Student: The target is a rhodanese domain-containing protein from Neocallimastigaceae.

Target sequence: MGNLISGISNDDRISCEEYNEILKSNKPHVLIDVRPKGAFQAGALENAINIPKADLVDNVERIQDLLKKKAEEVNENEVPLYLICRSGITSSLSIPILKKQGIISKDVKGGLLEWKSKINPQFPI

Starting minibinder sequence: QKNYSAETLKQMNALRENMAELEGDYEQFMKLYKRVRGTDPKLAAGAANYLRMIEKDYKNLQSELRALKQ

Predicted starting complex, target first:
């Protein structure tokens, strides 16, 4: 827990605007929505894969396979992993959880609330 | 007596799930804060900041749920 609080930096986070450019430019990546299943089913970004924060450690192999598959599809050695949640709290906590499992990730700062505010006012959240 | 549509019930359940997750996170950070508040001021301040952020988001979720119920 202590490393989670002190170890997260702005380099581990991207803005909603930066993520929107990734989507518009079709840059290859994986997006994981770390919200609970019910919240995800109520409305999510179309390209997101739901793996709740509580389930991340149990899904490490699945996450690695998703990253490998995407990288192979685009003939790259690797692709970035982005995380998103409602407000940015849960996704920021997920970064060091995955790092302890050998998985490097960044999250979308401000989450889907900021996404609705700045990018898509029609987003269902 | 209120009869909610299937869509509204789905939204209410999504809000409740988010609130439950924040309750768990709050408990975890509160335990950390209490453990370190007298010995590690930097870590205690960080935990307190997360507690404040969780409280704010939780209040917003409560307001959204209340609005769905009228």

All structures and outcomes here come from computed predictions, not from measurements.

In the first round, is N18F expected to increase the binder's affinity for the target?

Tutor: No; a decrease is expected. N18, on the binder's first helix, only brushes the target's P36, A39 and R86. With phenylalanine there, the binder has no reliable pose, which suggests that the ring needs more room than the site offers. The starting design remains the incumbent.

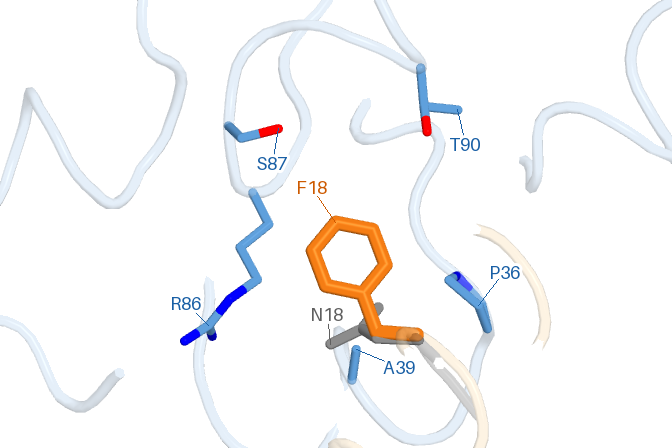
N18F is shown with the old side chain in gray, the new one in orange, and target residues including P36, A39 and R86 in blue. Only one of the repeated predictions is pictured each time, with dashes for its possible hydrogen bonds; some don't hold up in repeat predictions, and the text doesn't count them.

Student: For I54L, in which direction does binding change, if at all?

Tutor: Downward: predicted binding deteriorates, and the edit is dropped. I54, on the binder's second helix, rests against the target's I89, while the leucine variant cannot be placed with confidence. Both side chains are equally large and hydrophobic, so the shape given by isoleucine's branching may matter here.

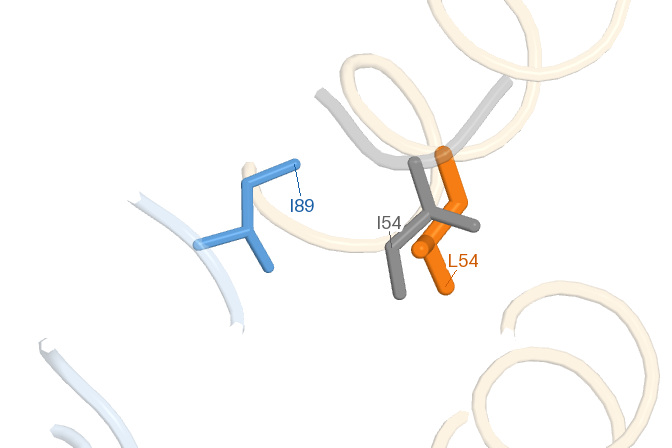
I54L is shown beside the target's I89, with the variant laid onto the earlier design's pose.

Student: Is A14Y a gain or a loss for binding, in your view?

Tutor: A predicted loss, so alanine stays. A14, on the binder's first helix, sets its methyl group against the target's A39. Tyrosine leaves the complex uncertain, plausibly because a large ring cannot fit where the helices approach so closely.

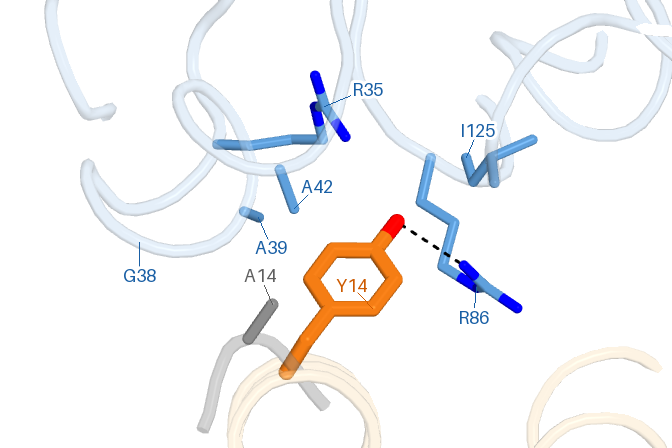
A14Y is shown with target residues including G38, A39 and A42.

Student: Explain what D57L does to binding.

Tutor: It is predicted to impair binding, and it is not kept. D57, on the binder's second helix, forms a salt bridge with the target's R86 and a hydrogen bond with its S87. A leucine side chain can make neither, which probably explains why no dependable pose emerges.

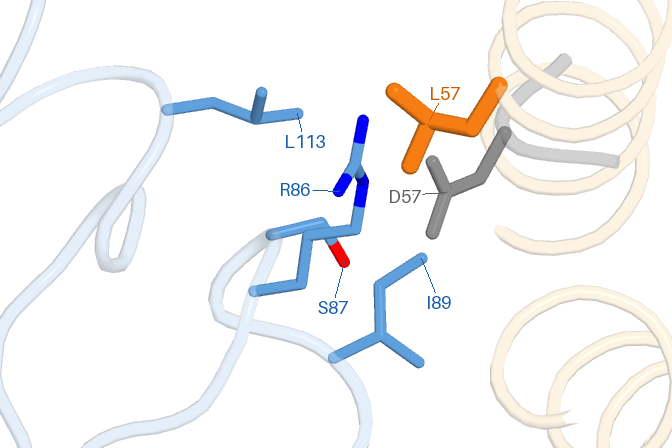
D57L is shown with the target's R86, S87, I89 and L113.

Student: Is D25E+L43F expected to increase affinity?

Tutor: No; a decrease is expected, and the incumbent stands. In the binder, D25 on the first helix makes a salt bridge to the target's K53, and L43 on the second lies against the target's G2 and I5. The variant has no trustworthy pose. Glutamate keeps the charge but reaches farther, and phenylalanine adds bulk; either or both could spoil the fit.

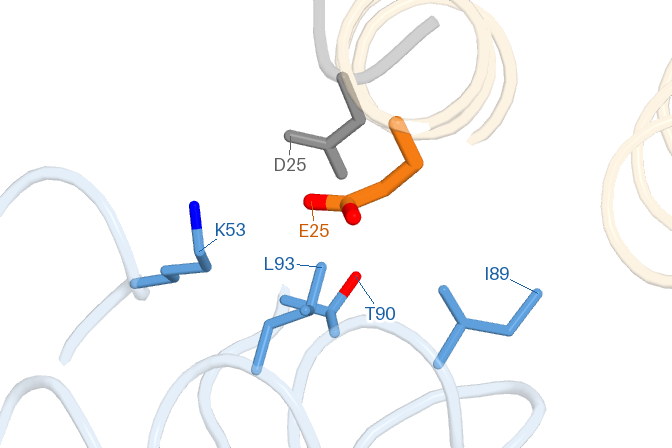
D25E is shown with the target's K53, I89, T90 and L93.

Student: Which way does binding move with A14F+E21I?

Tutor: Downward, by prediction, so neither edit is retained. The binder's A14 meets the target's A39, while E21, farther along the same helix, lies against the target's P36 and T90. After the edits, the binder's placement is uncertain. A ring at position 14 is suspect given A14Y, but this round cannot separate it from the loss of glutamate.

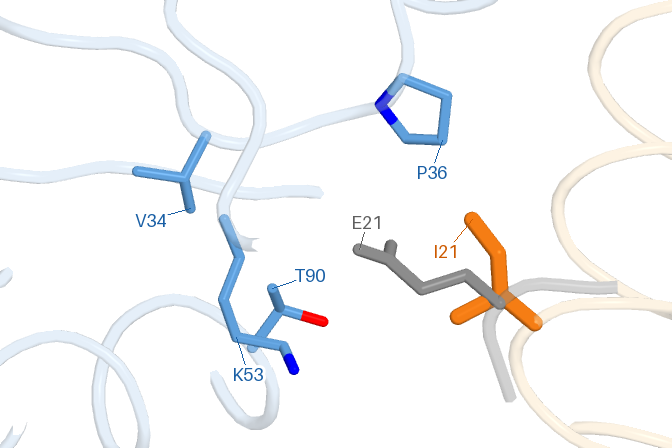
E21I is shown near the target's V34, P36, K53 and T90, with the variant laid onto the earlier design's pose.

Student: Would you call D57Y a gain or a loss?

Tutor: A loss in the prediction, and aspartate stays. The binder's D57 engages the target's R86 and S87, whereas the tyrosine variant finds no convincing pose. Tyrosine can form hydrogen bonds, but it is bulky and neutral. Together with D57L, this points to a need for a compact, negatively charged side chain.

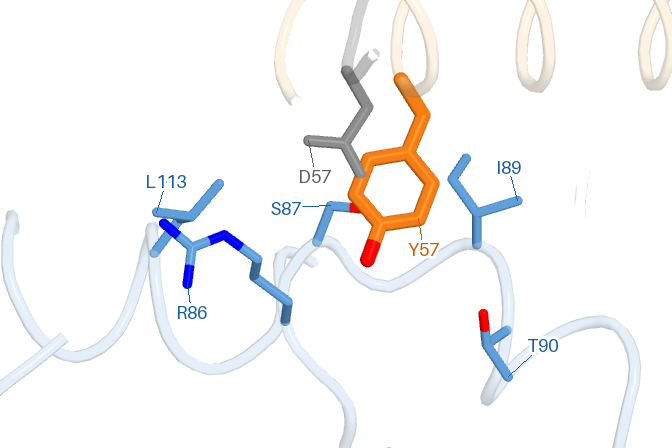
D57Y is shown with target residues including R86, S87 and I89.

Student: What does P41K+Y50F do to binding?

Tutor: It enhances predicted binding, and this variant becomes the incumbent. Both edits are on the binder's second helix. Y50 lies against the target's I5, whereas F50 meets the target's I8 and I89; shedding the hydroxyl may suit that hydrophobic patch. Position 41 makes no lasting target contact with either residue, though replacing proline could affect the helix, so neither edit can take sole credit.

Elsewhere, the binder's E17 gains a hydrogen bond to the backbone of target A39, its E21 gains one to target T90, and its N18 settles against target R86. The binder's Q28, F29 and L32 lose contact with the target's M1.

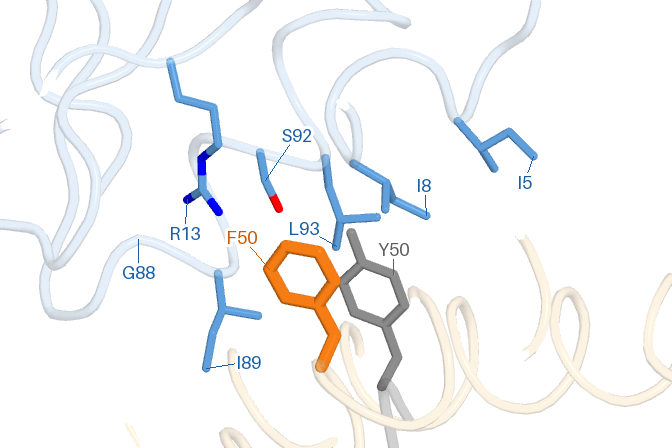
Y50F is shown with target residues including I5, I8, I89 and L93.

Student: Is N18S expected to increase affinity?

Tutor: Yes, an increase is expected, and the edit joins the incumbent. The binder's N18 leans on the target's R86, while the smaller serine only grazes the target's A39. The binder's Q28, F29 and L32 regain the target's M1. In exchange, its E21 loses packing against target T90, and its D25 loses packing against target I89 and a hydrogen bond to T90. Considering N18F too, I infer that less bulk here lets the first helix sit more favorably.

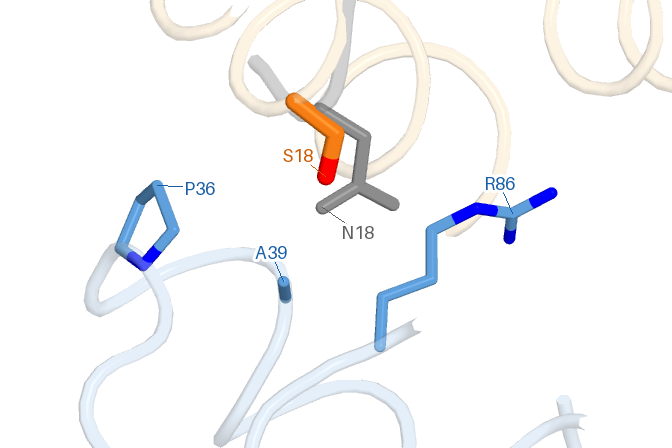
N18S is shown with the target's P36, A39 and R86.

Student: For F29W, what is the direction of any change?

Tutor: Sharply downward: modelled binding deteriorates greatly, so phenylalanine stays. F29, on the binder's first helix, nestles against the target's M1, I5 and L93. Tryptophan keeps I5 and L93 but trades M1 for the target's L4. The binder also loses E21's hydrogen bond to target T90, Q28's contact with target M1 and L43's with target G2. The larger ring may be pushing the surfaces out of alignment.

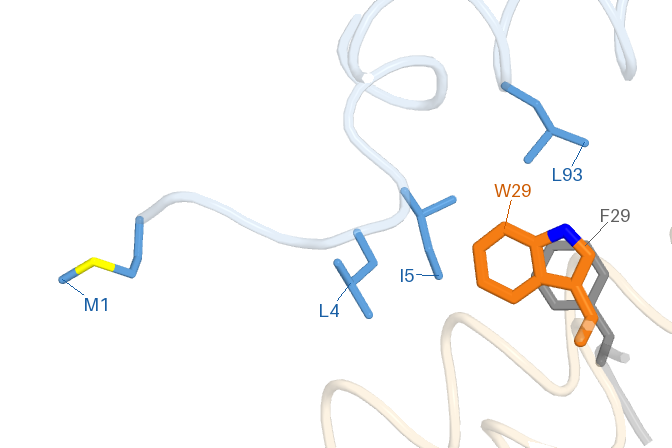
F29W is shown with the target's M1, L4, I5 and L93.

Student: Is E17S+L61E a gain or a loss?

Tutor: A large predicted loss, and the incumbent holds. On the binder's first helix, E17 touches the target's P36 and hydrogen-bonds to the backbone of its G38; serine keeps only the P36 contact. On the second helix, E61 preserves leucine's packing against the target's R86 and adds a salt bridge to it. Meanwhile, the binder's K10 loses its packing and backbone hydrogen bond with target Q41, and its E21 loses the hydrogen bond to target T90. The new charge pair apparently cannot compensate, though the blame cannot be divided between the edits.

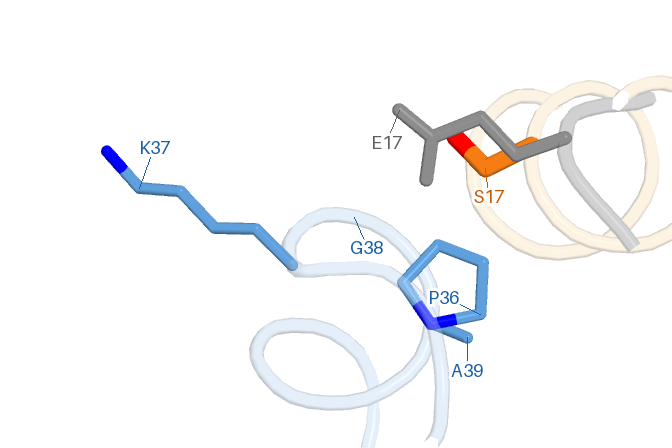
E17S is shown with the target's P36, K37, G38 and A39.

Student: Explain what L61Q does to binding.

Tutor: It severely impairs predicted binding, so leucine stays. Glutamine still lies against the target's R86, but the binder's distant K10 again loses its packing and hydrogen bond with the target's Q41. Both variants with a polar residue at 61 fare badly, hinting that leucine's hydrophobic character matters. The local contacts do not explain so large a drop.

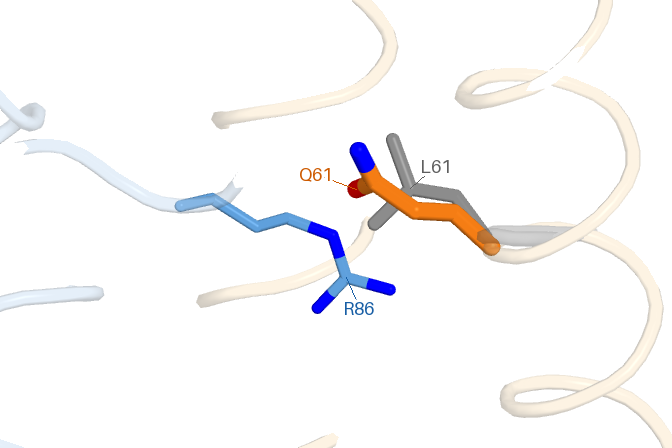
L61Q is shown beside the target's R86.

Student: Is F29H+A47E expected to raise affinity?

Tutor: No; a decrease is expected, and both edits are discarded. Where the binder's F29 covers the target's M1, I5 and L93, histidine only skims L93. Position 47, on the binder's second helix, swaps a faint contact with target I5 for one with target S6. The binder's Q28 and L32 also lose target M1, and its L43 loses target G2. A polar ring probably suits this greasy surface poorly, although the added charge may contribute.

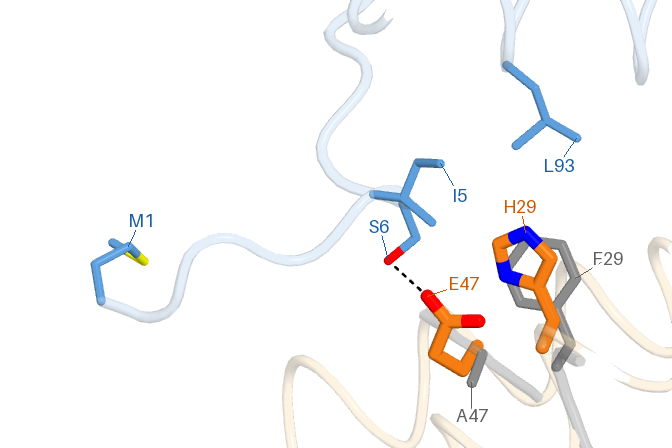
F29H+A47E is shown with the target's M1, I5, S6 and L93.

Student: In which direction does A14H take binding?

Tutor: Steeply downward in the prediction, leaving the incumbent in place. The binder's A14 sits against the target's A39, and with histidine there is no credible pose. As with the other rings tried here, crowding is the likely cause.

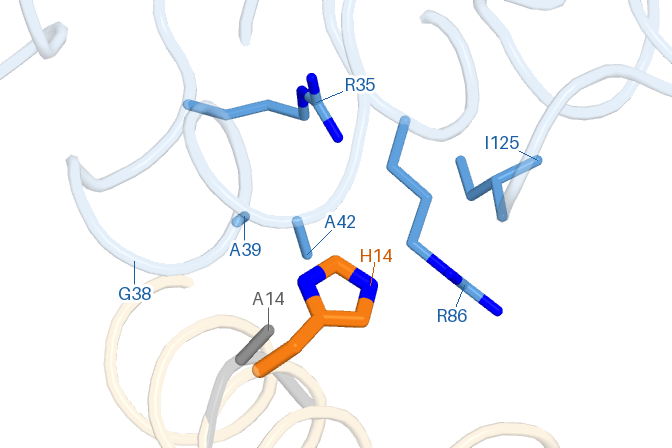
A14H is shown with target residues including G38, A39 and A42.

Student: Do you see G46R as a gain or a loss?

Tutor: Seemingly neither; predicted binding is about the same, and the incumbent keeps glycine. G46, on the binder's second helix, scarcely reaches the target's I5. Arginine lies along the target's I5 and S6 and hydrogen-bonds to the backbone of its I5 and I8. The added contacts bring no clear benefit, perhaps because immobilizing a long, charged side chain and stripping away its water has a cost.

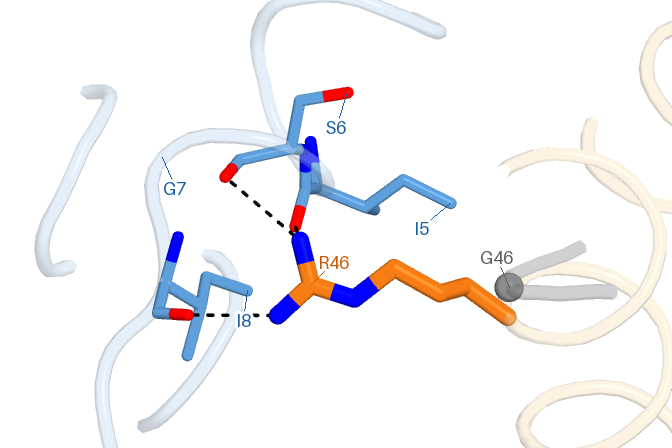
G46R is shown with the target's I5, S6, G7 and I8.

Student: What does A14G do to binding?

Tutor: It enhances predicted binding and enters the incumbent. The binder's A14 presses on the target's A39, whereas glycine only lightly touches the target's G38 and A39. The binder's K10 also loses its hydrogen bond to the backbone of target Q41. These contacts alone do not explain the gain, but the results with rings suggest a tight spot where even removing a methyl group helps.

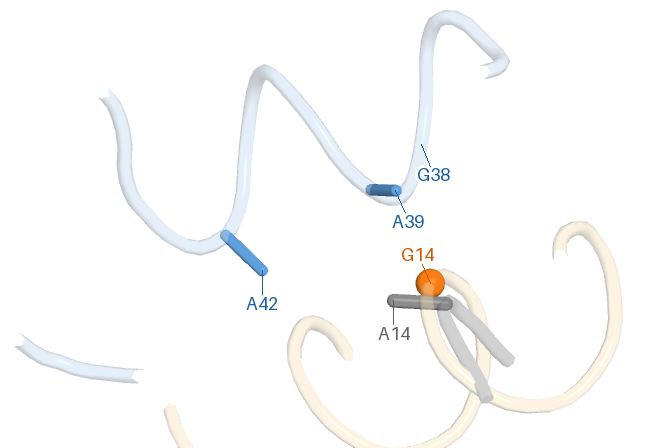
A14G is shown with the target's G38, A39 and A42.

Student: Which design is best overall?

Tutor: The one carrying A14G+N18S+P41K+Y50F. It is predicted to bind far better than the starting design, and confidence in its modelled interface is high.

Final sequence: QKNYSAETLKQMNGLRESMAELEGDYEQFMKLYKRVRGTDKKLAAGAANFLRMIEKDYKNLQSELRALKQ

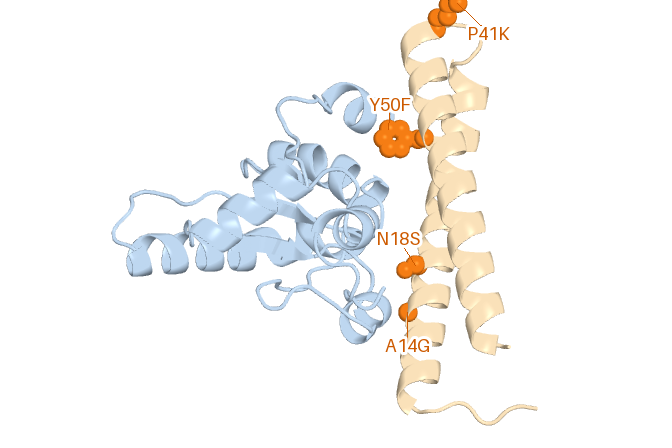
The whole final complex is shown with the target in pale blue, the binder in pale orange, and the side chains that differ from the start as orange spheres.

Student: What does this target want from a binder?

Tutor: The predictions favor well-fitted hydrophobic side chains over the target's M1, I5, I8, I89 and L93. The binder supplies phenylalanines at 29 and 50, supported by L32, L43, M53 and I54, although F50's benefit is seen only together with K41. They also favor very small residues facing the target's A39: glycine at binder position 14 and serine at 18.

Acidic binder residues provide the polar anchors. D57 engages the target's R86 and S87, with the binder's L61 resting against that same arginine. The binder's E17, E21 and D25 meet the target's G38 backbone, T90 and K53 respectively, though each is changed only in a paired edit.

The predictions argue against rings at binder positions 14 and 18, tryptophan and probably histidine at 29, leucine at 54, larger neutral residues at 57, and polar replacements at 61. Overall, they favor a close, uncrowded fit over simply adding contacts.